Editing an antibody against a LexA DNA-binding domain

The antibody in this study covers a mostly helical surface of a LexA repressor DNA-binding domain-containing protein from unclassified Candidatus Omnitrophota. The patch combines positively charged side chains with an alanine-rich helix end and the loop that follows it.

Target sequence: MGNNHLTHRQAQIYNFLKEYFSKNRKSPYLKEIQAACAINSHKSVIDKLVALERKGYIKRKLNKHRSIRLLARKEETIAP

Starting antibody Fv: VH: EVQLVQSGAELKKPGESLKISCKASGYDSILLTIVWVRQMPGEGLEWMGSIAPLISLKRYSLSFEGRVTFSVDKSTTTAYLQWSSLKVSDSAIYYCARATEASDDSLVIDPWGQGTLVTVSS VL: DIVMTQSPSSLSASVGDRVTITCRASQSISNYLNWYQQKPGKAPKVLIYAADNLQSGIPSRFSGSGSGSHFTLTISSLQPEDFATYYCQEYFYGPRWTFGQGTKVEIK

Modelled complex:
């Protein structure tokens, strides 16, 4: 039905972002995401963040440290 | 190439404390996700938990939460597994290993350390 | 937690035999399953990732199949160095992983 479902790795990254923001009240550095989620490369971190942004879970600023924002999910949707 | 070298075998008595080590090399080791795995004599592999050193993120299996502590020394790229009070039932081989991606959407545990034999007997 | 059940627990086979080991998950885990080999006194080694992808350096006689909750590891022609214990392992929830109980492959 919808195409905004996260892959398992994308969901793991998103869950880490939620936890990190809750504890720290700021966005993680990319290398912190890489370490926490066992991601091999900087490019792979970026590709996963691009996917999360495209799917509406986050916003970020290109080439800016600590620039990730979690997007509010307006309501607990009943969709399908 | 990442390598994980573990400390040597330990012979301990019940109630004693113990700290065993896992030294990472051959990569920017602060970025590793380290997992700990127990293997009791003649038994299978049990995931104990993991640590992401850079951000001090620790995850424990329910079976091991409160029973062991993970820590890291970032300056030496060494992860530690600790008991405050050993039991005979802690006798096992303990592996450290790296969690890493094999592809964009997959994780494997590779490489593994050689294991540390811990024997707890009265 | 996801329970991973392997069958058989052990088997005896001869060099040249085709060997099949199964792993069943207590819930669907898509293709988020790995296979490991452990020889006596050695650390485990990854053979297969994401259900059916052969790890670099692993002989082509090893193959994996399945998705959802039912998976198989096949050795098409058993070699002397393949006598070992084999484990499946799920990574569906990521930071929490579960191994199967293992399947010991012994020489007949």
């Amino acid at each position: 039905m919808g195409n905004n479902h996260l892959t398992h790795r994308q969901a793991q990254i998103y869950n880490f972002l939620k936890e990190y923001f809750s504890k720290n009240r700021k966005s993680p550095y990319l290398k912190e995401i890489q370490a926490a989620c066992a991601i091999n490369s900087h490019k792979s971190v970026i590709d996963k963040l691009v996917a999360l942004e495209r799917k509406g879970y986050i916003k970020r600023k290109l080439n800016k440290h600590r620039s990730i924002r979690l997007l509010a999910r307006k309501e607990e949707t009943i969709a399908p | 190439e990442v390598q994980l070298v573990q400390s040597g075998a330990e012979l301990k008595k019940p109630g004693e404390s113990l700290k065993i080590s896992c030294k990472a090399s051959g990569y920017d080791s602060i970025l590793l996700t380290i997992v700990w795995v127990r293997q009791m004599p003649g038994e299978g592999l049990e995931w104990m938990g993991s640590i992401a050193p850079l951000i001090s993120l620790k995850r424990y299996s329910l079976s091991f939460e409160g029973r062991v502590t993970f820590s890291v020394d970032k300056s030496t790229t060494t992860a530690y597994l600790q008991w405050s009070s050993l039991k005979v039932s802690d006798s096992a081989i303990y592996y450290c290993a790296r969690a890493t991606e094999a592809s964009d959407d997959s994780l494997v545990i590779d490489p593994w350390g050689q294991g540390t034999l811990v024997t707890v007997s009265s | 937690d996801i329970v991973m059940t392997q069958s058989p627990s052990s088997l005896s086979a001869s060099v040249g035999d085709r060997v099949t080991i199964t792993c069943r998950a207590s819930q669907s885990i898509s293709n988020y399953l790995n296979w490991y080999q452990q020889k006596p006194g050695k650390a485990p080694k990854v053979l297969i990732y994401a259900a059916d992808n052969l790890q670099s350096g692993i002989p082509s006689r090893f193959s994996g199949s399945g998705s959802g909750s039912h998976f198989t590891l096949t050795i098409s022609s058993l070699q002397p160095e393949d006598f070992a214990t084999y484990y499946c392992q799920e990574y569906f929830y990521g930071p929490r992983w579960t191994f199967g109980q293992g399947t010991k492959v012994e020489i007949k």

All structures and outcomes here are computed, by comparing predicted interfaces, rather than measured. H: and L: mark the antibody's heavy and light chains, each numbered sequentially, and residues without a prefix belong to the target. Each round edits the parent, the best design so far.

Round 1, H:Thr33Asn + H:Ser106Thr + L:Pro95Leu, is predicted to strengthen binding. In CDR-H1, threonine hydrogen-bonds to the backbone of Ala35, while the longer asparagine also reaches the Ala36 backbone and rests against Ala38. In CDR-L3, leucine meets Cys37 where proline had no steady contact. H:Thr106 only grazes Arg9, as serine did. The new contacts plausibly explain the gain, though no single edit can take credit. All three enter the parent.

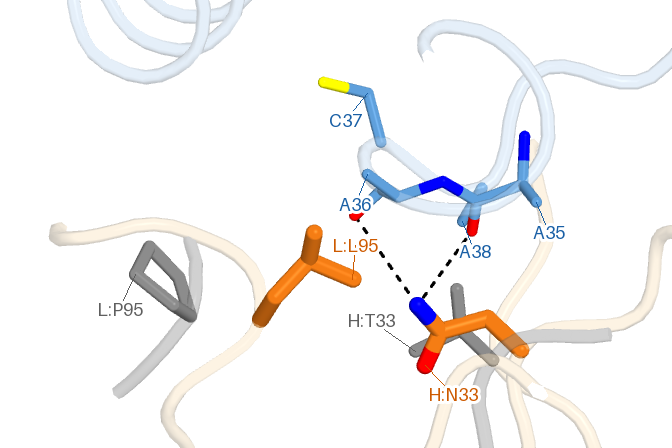
H:Thr33Asn and L:Pro95Leu beside Ala35 to Ala38, with old side chains gray, new ones orange and target residues blue. Throughout, dashed lines are the polar contacts of just the one model drawn; a bond that most other predictions lack is treated as absent in the text.

In round 2, H:Ala99Leu + L:Tyr32His gives a poorer predicted binder. The CDR-H3 leucine presses on Ala38, which alanine only brushed, and histidine keeps tyrosine's contact with His8. However, H:Ala52 leaves Ala35, L:Tyr93 leaves Pro80 and L:Leu95 leaves Cys37. Added bulk may displace neighboring loops, and the parent stays.

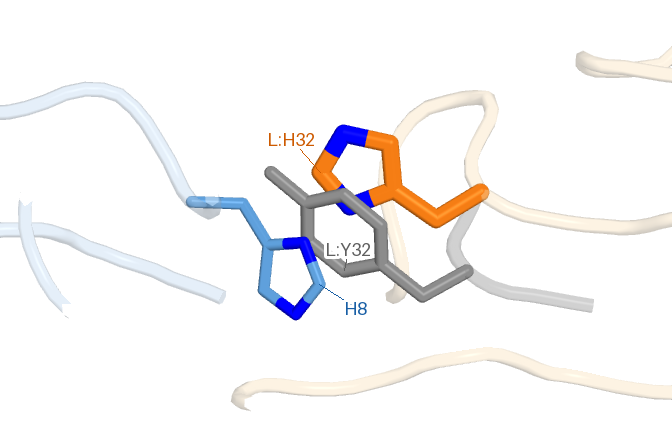
L:Tyr32His next to His8.

Round 3 tries H:Leu32Ile + H:Asn33Asp + L:Tyr32Val, and predicted affinity falls sharply. Aspartate loses asparagine's hydrogen bonds to Ala35 and Ala36. Backbone carbonyls at a helix end need a donor, which an amide supplies and a carboxylate cannot, so this is a likely cause. Isoleucine loses a faint touch on Ala35, while valine still meets His8.

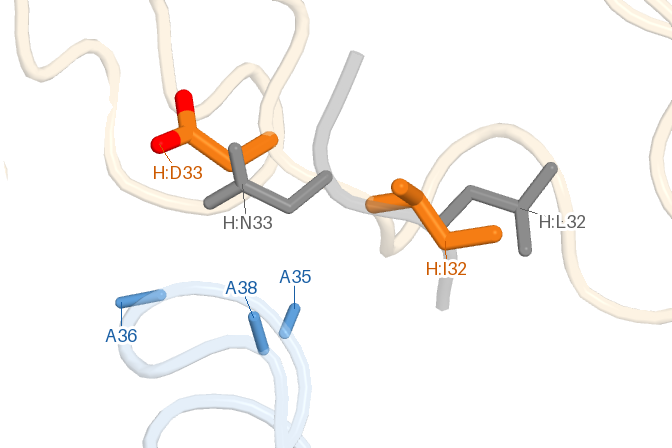
H:Asn33Asp and H:Leu32Ile near Ala35, Ala36 and Ala38.

Round 4's H:Asn33Ala + H:Arg59Trp + L:Leu95Trp is a much poorer predicted binder, with no reliable docking arrangement. The edits remove the donor to Ala35 and Ala36, remove arginine's salt bridge to Glu19, and replace the leucine on Cys37 with a large ring. Any of these could be responsible.

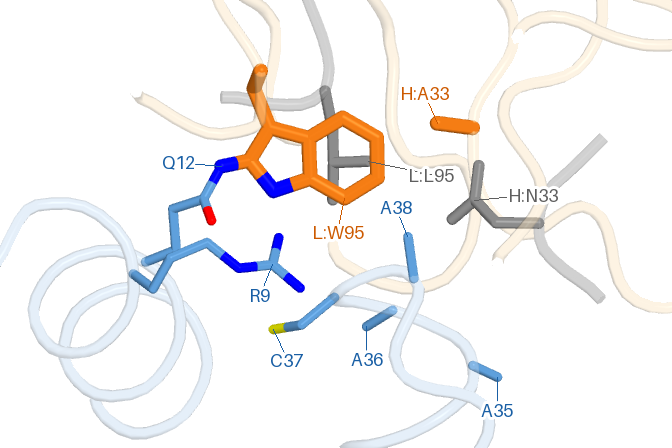
L:Leu95Trp and H:Asn33Ala with Arg9, Gln12 and Ala35 to Ala38.

H:Tyr27Arg + H:Leu54Gln + H:Glu101Leu, in round 5, is predicted to weaken binding greatly, and the antibody's placement is again uncertain. In the parent, H:Glu101 forms salt bridges with Arg9 and Lys48, which leucine cannot do. Glutamine also makes the contact with Lys31, Glu32 and Ala35 more polar. H:Tyr27 has no steady contact to lose, so the other edits are likelier suspects.

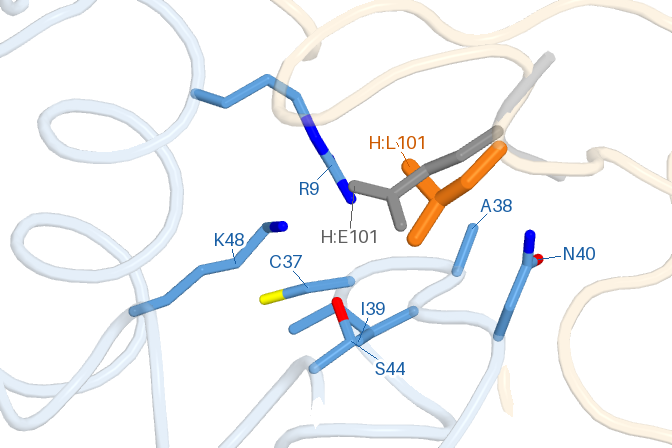
H:Glu101Leu, laid onto the parent's pose, among Arg9, Ile39, Asn40 and Lys48.

With H:Ala102Gly + L:Leu95Tyr in round 6, predicted affinity falls. Tyrosine fails to keep leucine's contact with Cys37. Neither residue at H:102 steadily touches the target, but neighboring H:Glu101 stops nestling against Arg9, perhaps because glycine loosens the loop.

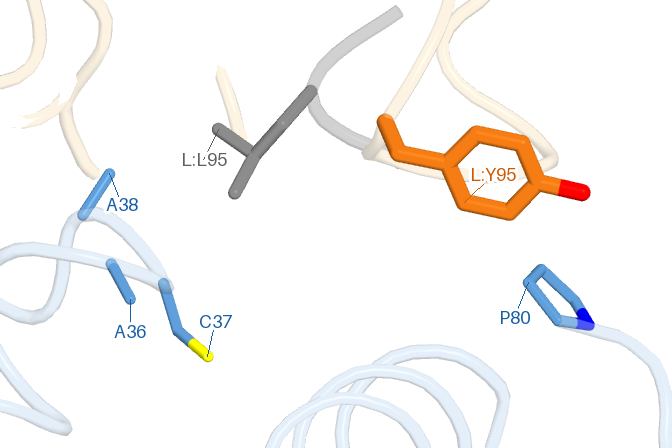
L:Leu95Tyr with Ala36, Cys37, Ala38 and Pro80.

Round 7 pairs two CDR-H2 edits, H:Leu54Asp + H:Leu57Phe, and is predicted to weaken binding. Phenylalanine preserves leucine's contacts with Phe16 and Ala36, but aspartate gives up Lys31, Glu32 and Ala35. That patch probably prefers a nonpolar partner for its methyl and methylene groups, and Glu32 may repel another acid. New backbone hydrogen bonds elsewhere do not make up the difference.

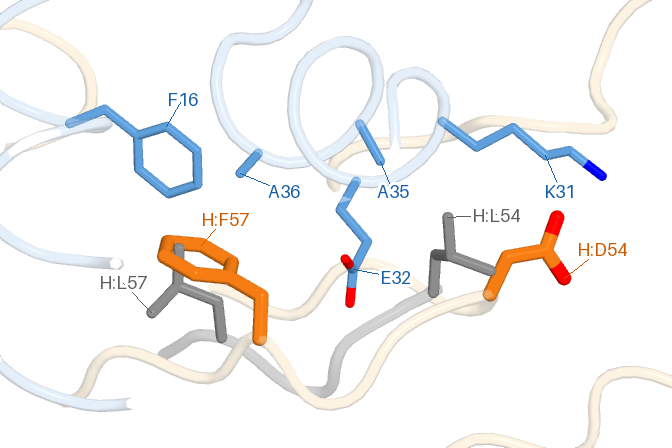
H:Leu57Phe and H:Leu54Asp facing Phe16, Lys31, Glu32, Ala35 and Ala36.

Round 8, H:Asp105Leu + L:Phe92Leu + L:Leu95Phe, yields a poorer predicted binder. The residue at H:105 moves from Arg9 to Thr7. L:Leu92 keeps the His8 contact and adds a backbone hydrogen bond to it, and L:Phe95 still meets Cys37. With so much retained, the contacts give no clear explanation, although losing a negative charge near Arg9 may matter.

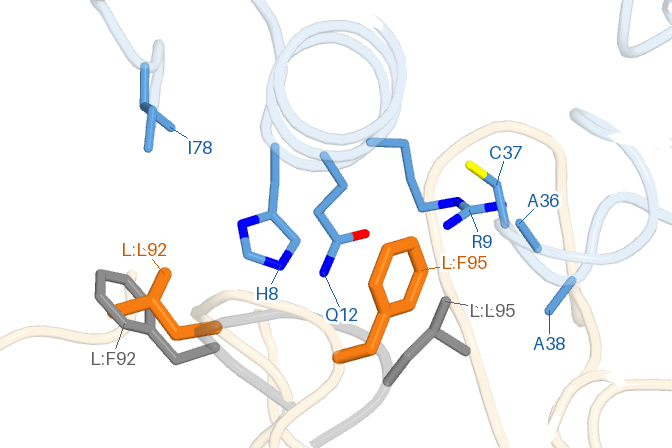
L:Phe92Leu and L:Leu95Phe near His8, Arg9, Gln12 and Cys37.

Round 9 makes the single edit L:Gly94Ala, and predicted affinity drops steeply. Glycine skims Gln12, and alanine also brushes Ala36 and Cys37. On either side, L:Phe92 loses His8 and L:Leu95 loses Cys37. CDR-L3 seems to need glycine here, either for its backbone freedom or because there is no room for a methyl group.

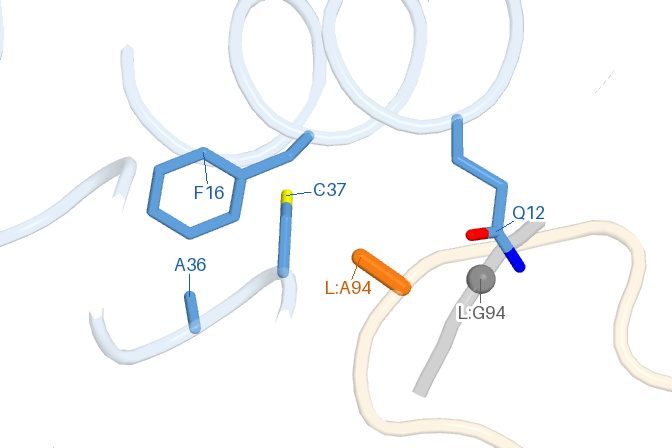
L:Gly94Ala near Gln12, Phe16, Ala36 and Cys37, with the old binder laid onto the new pose.

In round 10, H:Tyr27Met + H:Leu32Phe + H:Ile55His is predicted to weaken binding. Isoleucine lies against Phe16 and Glu32, whereas histidine touches Tyr20 and hydrogen-bonds to Glu32. Neither new CDR-H1 residue holds a target contact, yet that loop appears to shift: H:Ile30 takes over Lys31 from H:Leu31, and H:Asn33 loses its bond to Ala36. Either change could account for the decline.

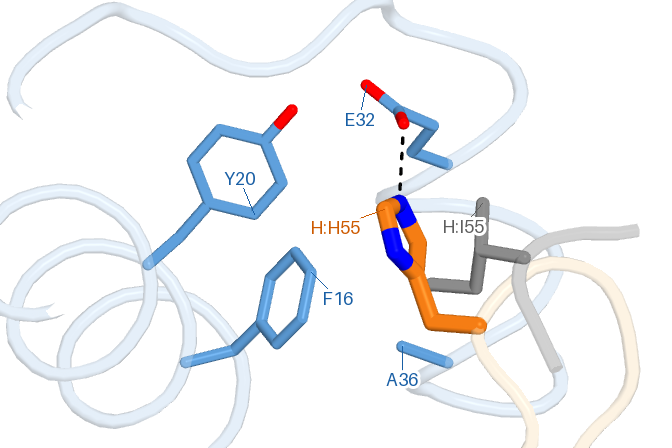
H:Ile55His with Phe16, Tyr20, Glu32 and Ala36.

H:Ile55Leu, alone in round 11, leaves predicted affinity essentially unchanged. Leucine keeps Phe16 and Glu32 and adds Ala36. The site apparently accepts either aliphatic shape, and the extra contact brings no clear benefit. The parent keeps isoleucine.

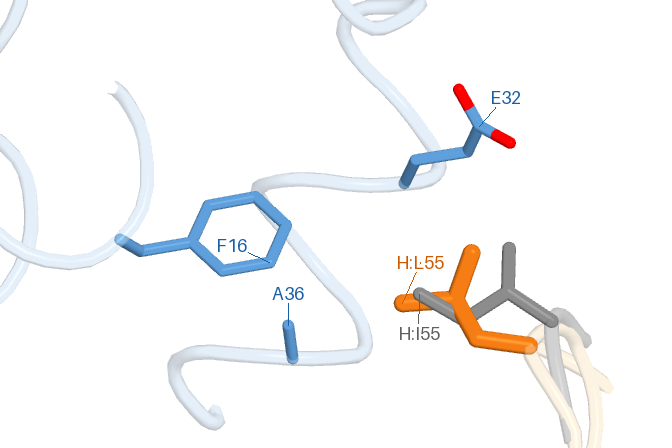
H:Ile55Leu against Phe16, Glu32 and Ala36.

Round 12 combines H:Leu32Phe + H:Leu107Trp, a far poorer predicted binder that finds no dependable position on the target. In the parent, H:Leu32 only grazes Ala35, while H:Leu107 in CDR-H3 lies against Arg9. Tryptophan may be too large there, though this pair cannot separate the effects.

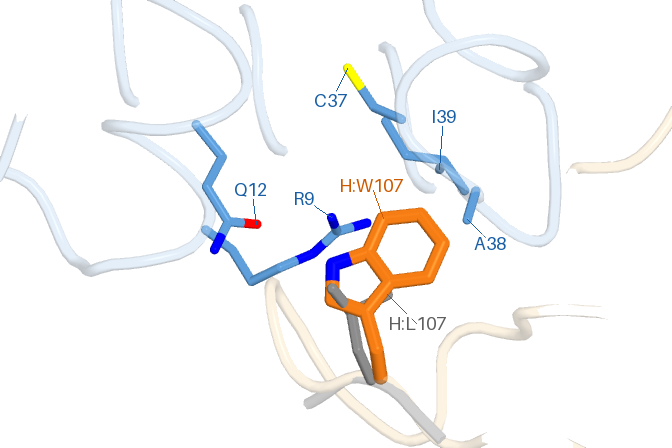
H:Leu107Trp, laid onto the parent's pose, near Arg9, Gln12, Cys37, Ala38 and Ile39.

Round 13 tests H:Leu107Phe by itself, and predicted affinity falls heavily, again without a trustworthy pose. This edit alone is enough to unsettle the modelled complex. Aromatic rings often stack well on arginine, but both results suggest that the space beside Arg9 fits leucine and not a bulkier, rigid ring.

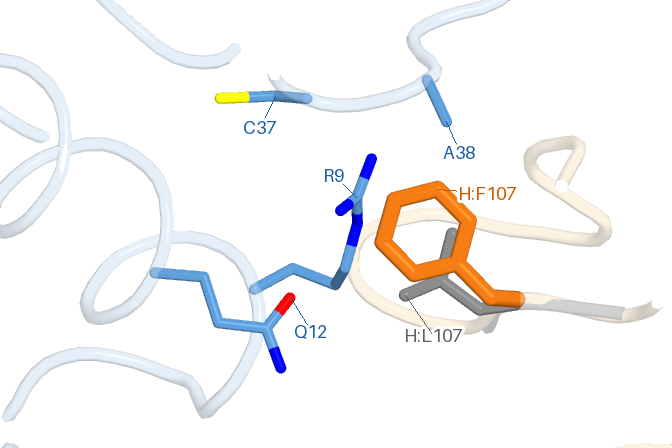
H:Leu107Phe, laid onto the parent's pose, near Arg9, Gln12, Cys37 and Ala38.

L:Tyr91Phe + L:Trp97Phe, in round 14, makes a better predicted binder. L:91 merely skims Gln12 before and after, and L:97 has no steady contact either way. Elsewhere, L:Leu95 gains Ala38, while H:Arg59 loses its salt bridge to Glu19. Trimming the aromatic side chains may let CDR-L3 settle more closely. Both edits are carried forward.

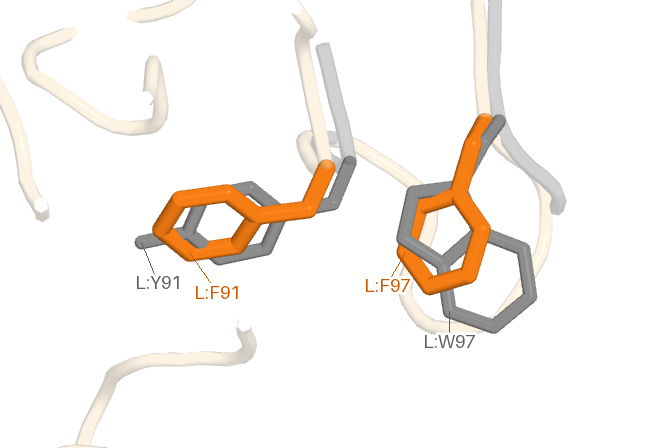
L:Tyr91Phe and L:Trp97Phe, with no target residue close enough to draw.

Round 15, H:Asp104Glu + L:Phe92Ser, is predicted to weaken binding substantially. Glutamate keeps the backbone hydrogen bond to Lys48 but loses the salt bridge, suggesting that reach matters as well as charge. Serine only brushes His8 and Pro80, where phenylalanine lay against His8 and hydrogen-bonded to it through the backbone. Both losses may contribute.

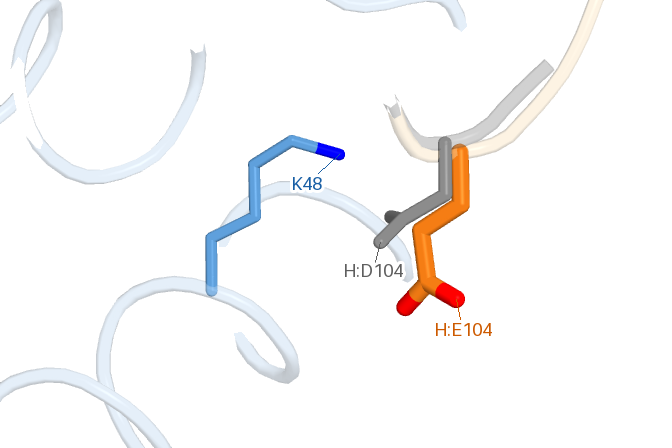
H:Asp104Glu next to Lys48.

With H:Pro53Ile in round 16, predicted affinity rises, and the edit is kept. Neither residue steadily touches the target, so the contacts do not explain the gain. Replacing proline may ease the CDR-H2 backbone between H:Ala52 and H:Leu54, which both rest on Ala35.

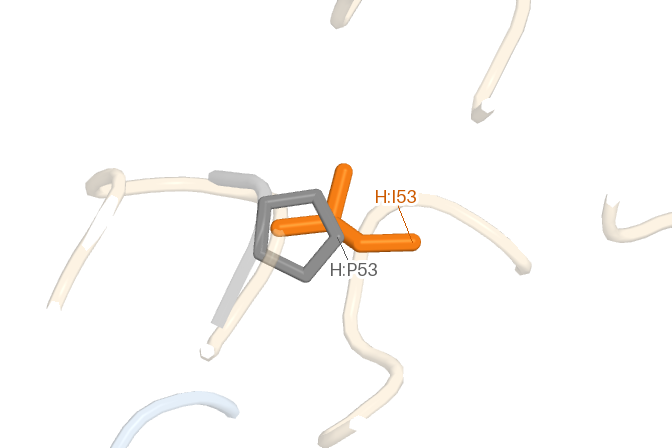
H:Pro53Ile, with no target residue close enough to draw.

This design is the best overall and a far better predicted binder than the start. It carries H:Thr33Asn + H:Pro53Ile + H:Ser106Thr + L:Tyr91Phe + L:Pro95Leu + L:Trp97Phe. Its interface is modelled with confidence and once more includes the salt bridge from H:Arg59 to Glu19.

Final antibody Fv: VH: EVQLVQSGAELKKPGESLKISCKASGYDSILLNIVWVRQMPGEGLEWMGSIAILISLKRYSLSFEGRVTFSVDKSTTTAYLQWSSLKVSDSAIYYCARATEASDDTLVIDPWGQGTLVTVSS VL: DIVMTQSPSSLSASVGDRVTITCRASQSISNYLNWYQQKPGKAPKVLIYAADNLQSGIPSRFSGSGSGSHFTLTISSLQPEDFATYYCQEFFYGLRFTFGQGTKVEIK

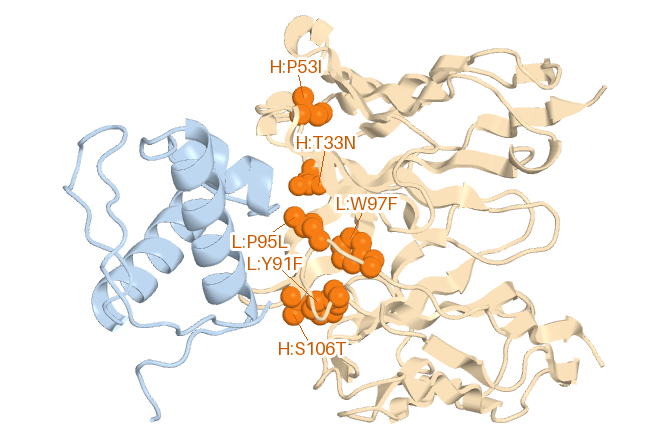
The final complex, with the target pale blue, the antibody pale orange and side chains that differ from the start as orange spheres.

For this target, the predictions favor acidic CDR-H3 residues facing Arg9 and Lys48: glutamate at H:101 and aspartate at H:104 and H:105. At the helix end, they favor asparagine at H:33 as a donor to the Ala35 and Ala36 backbone, with leucine at L:95 against Cys37 and Ala38. Aliphatic residues at H:54, H:55 and H:57 cover the face from Phe16 to Ala36, H:Arg59 pairs with Glu19, and L:Tyr32 and L:Phe92 rest on His8. Isoleucine at H:53 and the phenylalanine pair at L:91 and L:97 appear to help indirectly.

The clearest things to avoid, each tested alone, are phenylalanine at H:107 and alanine in place of L:Gly94. On weaker evidence from combined edits, the predictions also disfavor losing the donor at H:33, polar residues at H:54, aromatic rings at L:95, and removing or lengthening the CDR-H3 acids.